Client: What chemical problem does this site on the Mycolicibacterium insubricum serine/threonine protein kinase pose?

Consultant: It mixes exposed hydrocarbon with charged and amide side chains across helix, strand and loops. A binder must cover the greasy parts without stranding polar groups away from water.

Client: Here is the target: MLPPGIDGNGCAPDTAGSTQPSIVCKGSGTAGDPSRLTLTGAGDKAGLDAAFNQVVNRTKVVLCPGNIQSPGPWRRSAAPQVSAGTLMCGWQDKTPVVAWTDESRLLVVVAEGAPGVDALTALYRWWTTHS

And the starting minibinder: MKVVYIIVEGKRFEVEADPDTTYSISGRLSDGNSVTIWVRGNTIKIFIFDKDTKEAIKVYEIKL

Here is the predicted structure of the unmutated complex.
């Protein structure tokens, strides 16, 4: 199952030999959109959290734009009283990253943007409009 | 459920660890740096963010 705004036609299975099912989707090419999305499925919450922690461990974690807690809970606008998962902002080398879990779908999603001074802010803004 | 107390640069945080929950606690240190304590199951990860760069400059992990 894909996050809102992702067309399955641009996605392919990850050929990296991972033991967890992963899909890599190319970005639309629109400025401010991610250049790549990686979706990883987990079998349960413990596996979900472990997979997300692996992303955190390889990321230079920063506060999300606006000094937002990172890692921290995120909530759907339709159900703001219930945490939907955990969100983290950061950098993998010069690549901006916004990564999150969707606990109801048992997915880890990693969005990568193009490098640039304001690139994380643009990627985070994309995330806020598509979550 | 376990309750532990963590002291980060003189500031005390109360942490409740539960295998079924994931959450974060935030705080400000006296030097202006920020703290996130990320609690997931029996693992606690502590991030200290530089007040100017907003980058994690110290990361600690505690397993209960």
């Amino acid at each position: 199952m894909l996050p809102p705004g992702i067309d399955g036609n641009g996605c392919a299975p990850d050929t990296a030999g991972s033991t967890q099912p992963s899909i890599v989707c190319k970005g639309s090419g629109t400025a401010g959109d991610p250049s790549r999305l990686t979706l990883t499925g987990a079998g349960d919450k413990a596996g979900l959290d472990a997979a997300f922690n692996q992303v955190v461990n390889r990321t230079k974690v920063v506060l999300c734009p606006g000094n937002i807690q990172s890692p921290g809970p995120w909530r759907r606008s339709a159900a703001p009283q219930v945490s939907a998962g955990t969100l983290m902002c950061g950098w993998q080398d010069k690549t901006p990253v916004v990564a999150w879990t969707d606990e109801s779908r048992l997915l880890v999603v990693v969005a990568e943007g193009a490098p640039g001074v304001d690139a994380l802010t643009a990627l985070y803004r994309w995330w806020t409009t598509h979550s | 459920m376990k309750v532990v107390y963590i002291i980060v640069e003189g500031k005390r945080f109360e942490v409740e660890a539960d295998p079924d929950t994931t959450y974060s606690i935030s705080g400000r240190l006296s030097d202006g740096n920020s703290v996130t304590i990320w609690v997931r199951g029996n693992t606690i990860k502590i991030f200290i963010f530089d007040k100017d760069t907003k980058e994690a400059i110290k990361v600690y992990e505690i397993k209960l």

Consultant: All structures and binding changes here are computed, with no measurement to confirm them. Each mutant carries swaps in the binder and is compared with the parent sequence, the best so far.

Client: What happens with S34I, F49R and E55Y?

Consultant: Predicted affinity falls sharply, and no reliable pose emerges. The parent's F49, on strand 5, covers target V61, V62 and L63, where a charged arginine probably fits poorly. Loop residue E55 lies against target K60 and V62, while S34 grazes target L63. Any of these swaps could contribute.

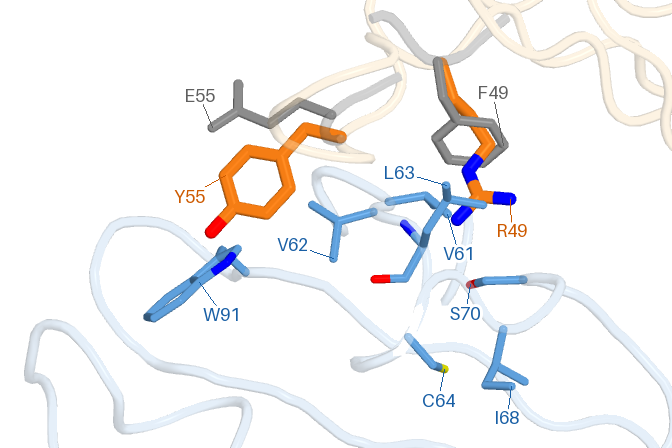
E55Y and F49R overlaid on the parent's pose near target V61, V62 and L63, with old side chains gray, new ones orange and target residues blue. Throughout, dashed lines are the polar contacts of just the one model drawn; the discussion ignores those that don't recur across predictions.

Client: And D20Q, K45V and A56Y?

Consultant: This mutant underperforms badly in silico, with no dependable pose. Valine cannot replace the hydrogen bonds from binder K45, on strand 5, to target N53 and N57. Tyrosine may crowd the loop where A56's backbone bonds to target K60 and V61. Loop residue D20 only skims the target.

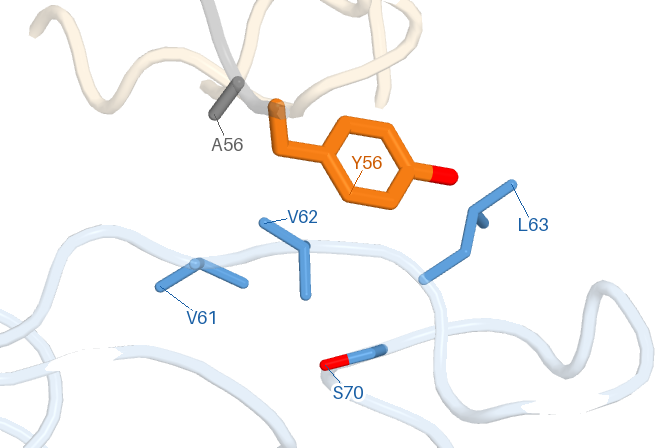
A56Y beside target V61, V62 and L63.

Client: How about R40A, K45F and A56T?

Consultant: It is expected to be a much weaker binder, and its placement is uncertain. Binder R40, on strand 4, and K45 both lose the groups that hydrogen-bond to target N53. Branched threonine may also cramp the loop.

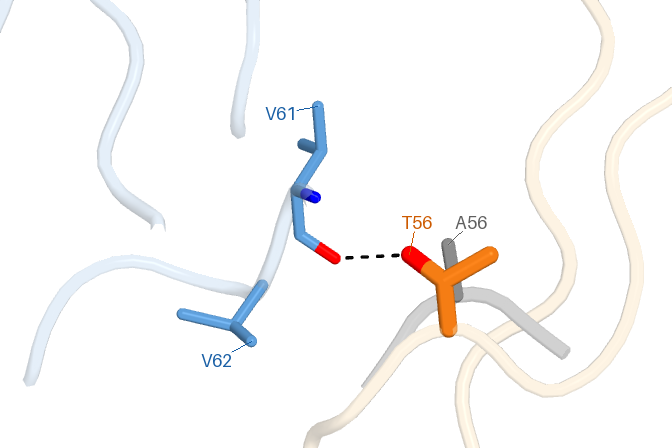
A56T beside target V61 and V62.

Client: D20K, S26N and R40H?

Consultant: Predicted affinity holds level. H40 rests on target D49 instead of bonding to N53, and position 26, on strand 3, loses its bond to target Q69, which binder I25's backbone now engages. Neither original bond seems indispensable.

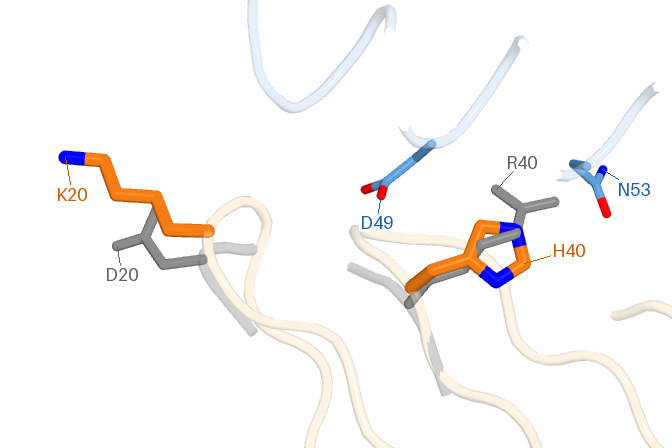
R40H and D20K, with target D49 and N53.

Client: What about D20Q, F47M and A56L?

Consultant: Predicted affinity falls steeply, leaving no trustworthy pose. The parent's F47, on strand 5, covers target V56, V61 and P71. Methionine may cover less, or leucine may overfill alanine's space.

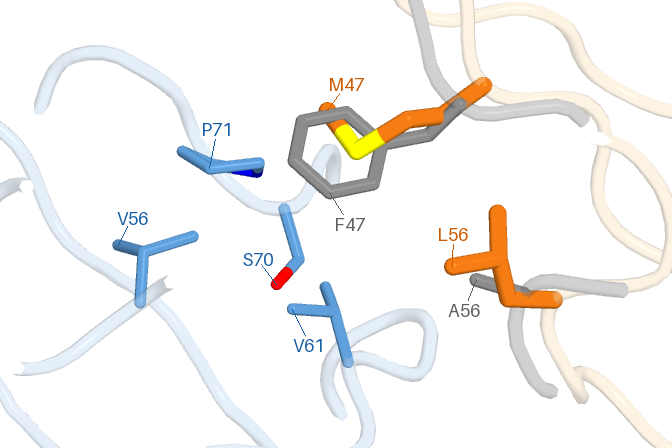
F47M and A56L near target V56, V61 and P71.

Client: K45G with F49L?

Consultant: The pair underperforms heavily in silico and finds no convincing pose. Glycine removes the lysine's hydrogen bonds and tends to destabilize strands, while leucine offers less surface than phenylalanine.

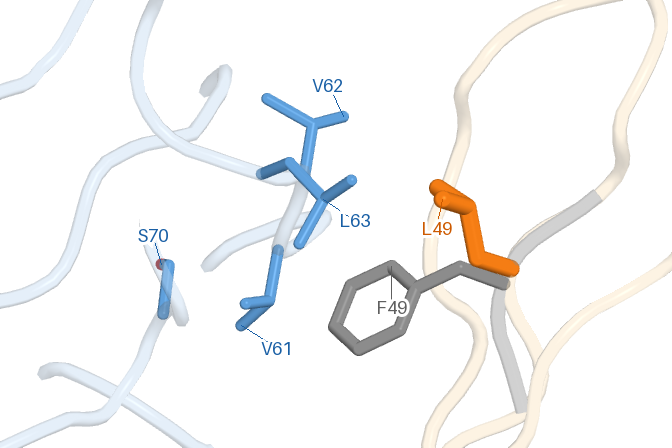
F49L beside target V61, V62 and L63.

Client: And S26G, K45M and F49L?

Consultant: A far weaker binder is expected. L49 still covers target V61, V62 and L63, but M45 hardly reaches target N53 and N57, and G26 cannot offer Q69 a hydroxyl. Lost polar contacts are a plausible cause, though leucine is not cleared.

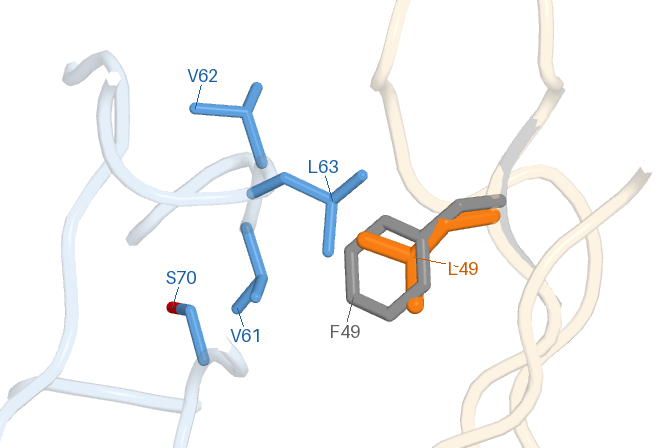
F49L with target V61, V62, L63 and S70.

Client: What do F49Y and E55S do?

Consultant: Predicted affinity falls a long way. Y49 keeps the hydrophobic contacts and adds a bond to the backbone of target S70. However, S55 scarcely meets target K60 and V62, and binder S26 loses its bond to target Q69. An added hydrogen bond guarantees nothing.

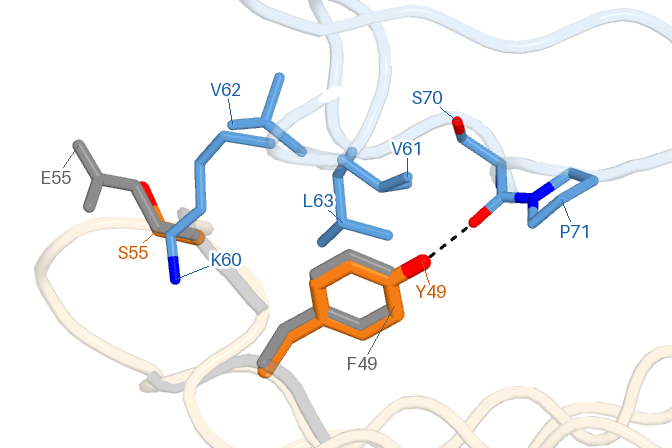
F49Y and E55S near target K60, V62 and S70.

Client: I25F, F47M and A56S?

Consultant: This performs much like the parent in silico. M47 keeps target V61 and P71 but loses V56, and F25 only brushes target Q69. S56 preserves the backbone bonds and adds a bond to target V61's backbone. Since methionine is tolerated here, A56L becomes the likelier culprit in the earlier F47M mutant.

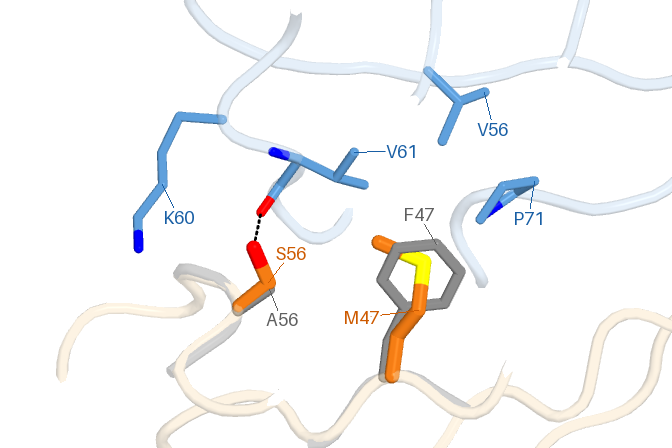
F47M and A56S with target V56, K60, V61 and P71.

Client: How do T36I and R40F fare?

Consultant: Predicted affinity rises, and this becomes the parent sequence. On strand 4, position 36 shifts from target S70 to Q69, while F40 lies against target D49 and N53, giving up arginine's hydrogen bond. Polar side chains have carbon stems, and covering those may explain the gain, though neither swap is isolated.

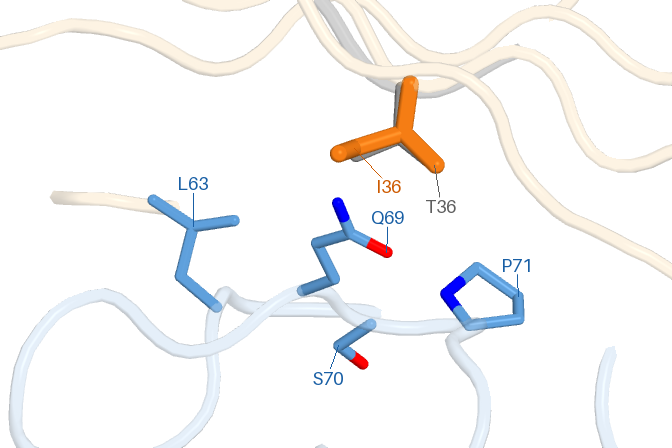
T36I near target Q69, S70 and P71.

Client: S26A, K45Y and F49R?

Consultant: The mutant underperforms severely in silico and docks differently. Y45 meets target P13 and I23, R49 bonds to the backbone of target A16, S18 and Q20, and A26 has no stable partner. Removing the original lysine and phenylalanine contacts may be what dislodges it.

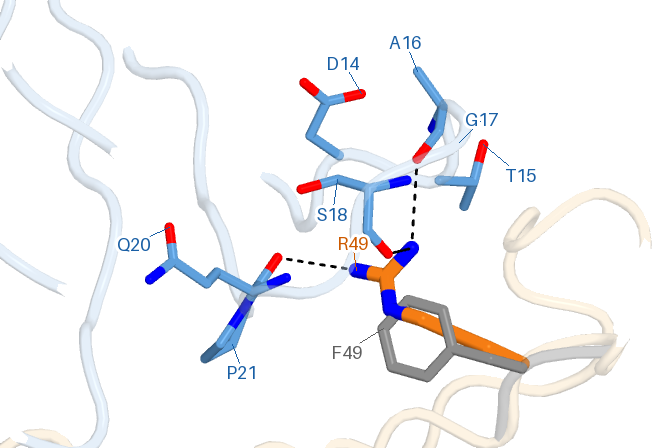
F49R, with the old binder overlaid on the new pose, near target A16, S18 and Q20.

Client: What about T22Y, S24N and F40D?

Consultant: It is expected to bind far more weakly, with no credible pose. On strand 3, the parent's T22 bonds to target K45, and S24 to target P71's backbone. Larger residues may spoil that fit, while D40 could repel target D49.

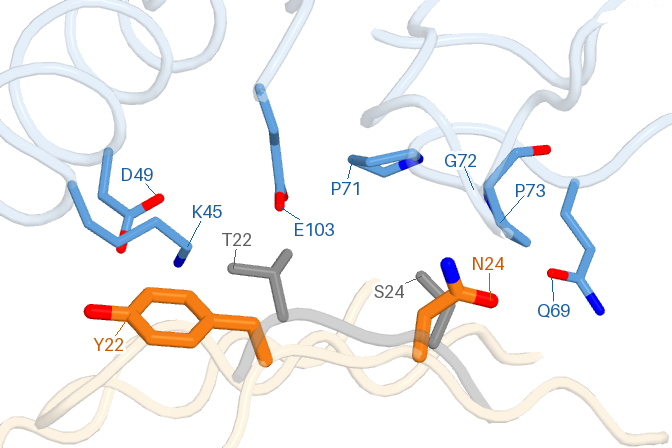
T22Y and S24N overlaid on the parent's pose near target K45, D49 and P71.

Client: D20N with T21K?

Consultant: Predicted affinity is essentially unchanged. Both loop positions only graze target K45, before and after, which may be why their charge matters little. Binder T22 gains a bond to target D49 without evident benefit.

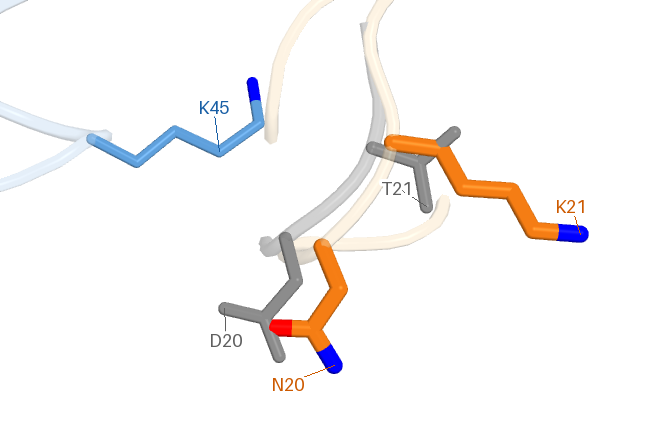
D20N and T21K near target K45.

Client: And I36L with W38Y?

Consultant: The pair matches the parent in silico. L36 still leans on target Q69. On strand 4, Y38 keeps tryptophan's contacts with target F52, P71 and T86 but loses N53 and V56. A smaller aromatic ring apparently suffices here.

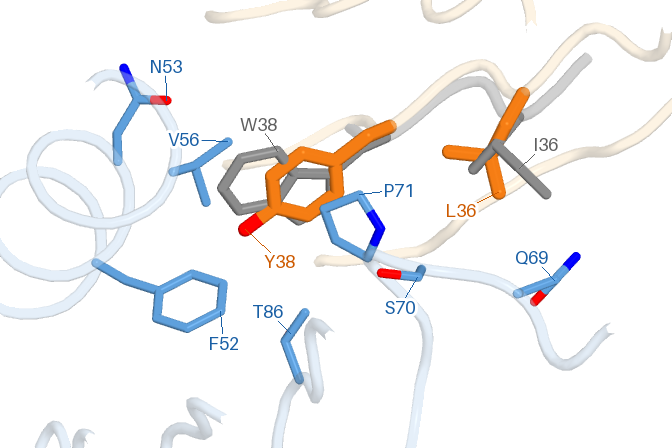
W38Y and I36L with target F52, Q69, P71 and T86.

Client: S24T, S26V and S34T?

Consultant: This is expected to be a stronger binder and takes over as the parent sequence. Position 24 switches its hydrogen bond from target P71's backbone to Q69, and V26 rests against Q69 without serine's bond. Position 34, on strand 4, has no lasting contact either way. Beta-branched residues favor strands, so a firmer sheet may contribute, but the credit cannot be divided.

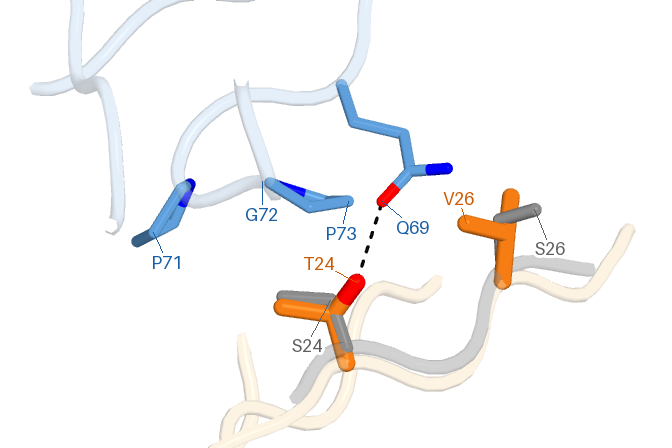
S24T and S26V near target Q69 and P71.

Client: I7E with T21K?

Consultant: Predicted affinity stays about the same. Position 7, on strand 1, remains off the interface, and K21 just skims target K45. Binder T22 loses its bond to target D49 at no apparent cost.

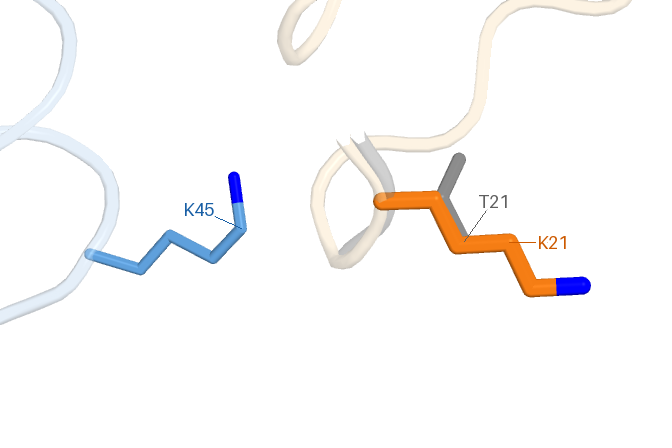
T21K near target K45.

Client: How about D20E and E55H?

Consultant: They make no clear difference in silico. E20 stays peripheral, and H55 keeps target V62 while leaving K60, which also loses its bond to binder A56's backbone. A negative charge at 55 seems optional.

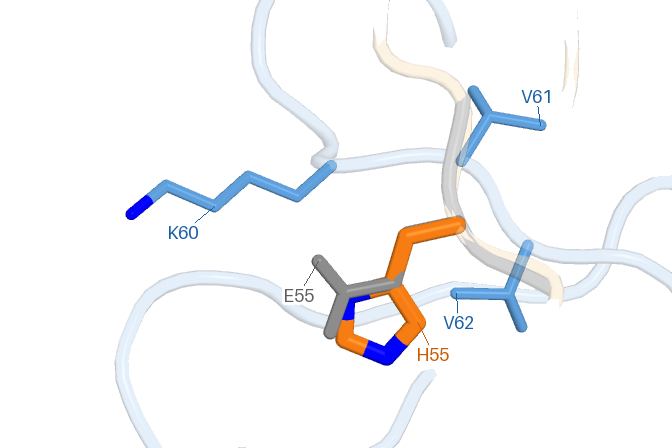
E55H beside target K60, V61 and V62.

Client: D20N, V59I and L64V?

Consultant: Expected binding is comparable to the parent's. N20 hardly meets target K45, and neither position 59, on strand 6, nor terminal position 64 engages the target steadily. Binder A56 again loses its bond to target K60.

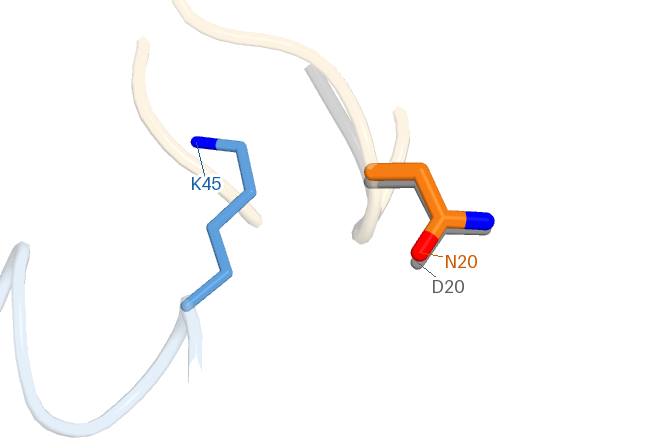
D20N near target K45.

Client: And T22I, E55D and A56P?

Consultant: Predicted affinity falls drastically, and the pose is unresolved. Isoleucine lacks the hydroxyl that T22 offers target K45 and D49, and aspartate shortens position 55's reach. Proline has no backbone NH, so it could disrupt pairing with target V61.

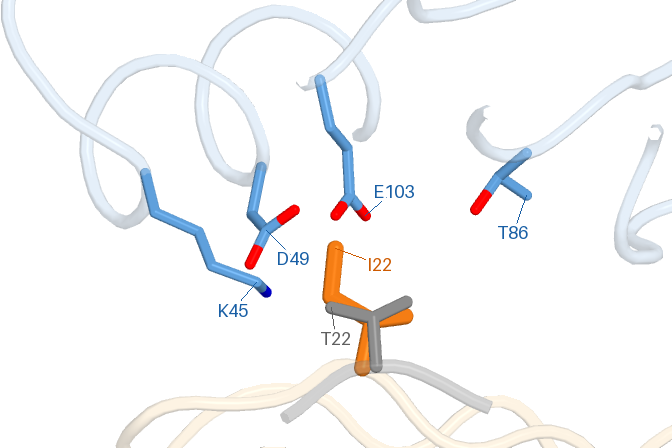
T22I overlaid on the parent's pose near target K45 and D49.

Client: Which design comes out best overall?

Consultant: The one carrying T36I, R40F, S24T, S26V and S34T. It is expected to be a much stronger binder than the start, and its interface is modelled with confidence.

Its sequence is: MKVVYIIVEGKRFEVEADPDTTYTIVGRLSDGNTVIIWVFGNTIKIFIFDKDTKEAIKVYEIKL

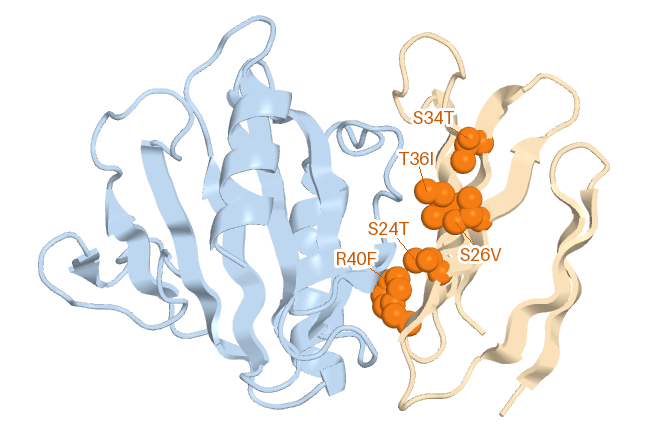
The whole final complex, with the target pale blue, the binder pale orange and side chains that differ from the start as orange spheres.

Client: So what does this target want?

Consultant: The predictions favor a hydrophobic center, with binder W38, F47 and F49 covering target F52, V56, V61, V62, L63 and P71. Tyrosine at 38 and methionine at 47 appear tolerable. Beside that center, they favor nonpolar V26 and I36 against target Q69, and F40 over target D49 and N53.

The favored polar contacts are binder K45 to target N53 and N57, T22 to target K45 and D49, and T24 to target Q69. Binder K54 and A56 pair backbones with target L63 and V61, and position 56 seems to need something small, alanine or serine.

Avoid bulk, branching or proline at 56, and be wary of an acid at 40 or of replacing binder T22, K45 or F49. Every mutant with such a change is predicted to bind much more weakly, although each carries other swaps too.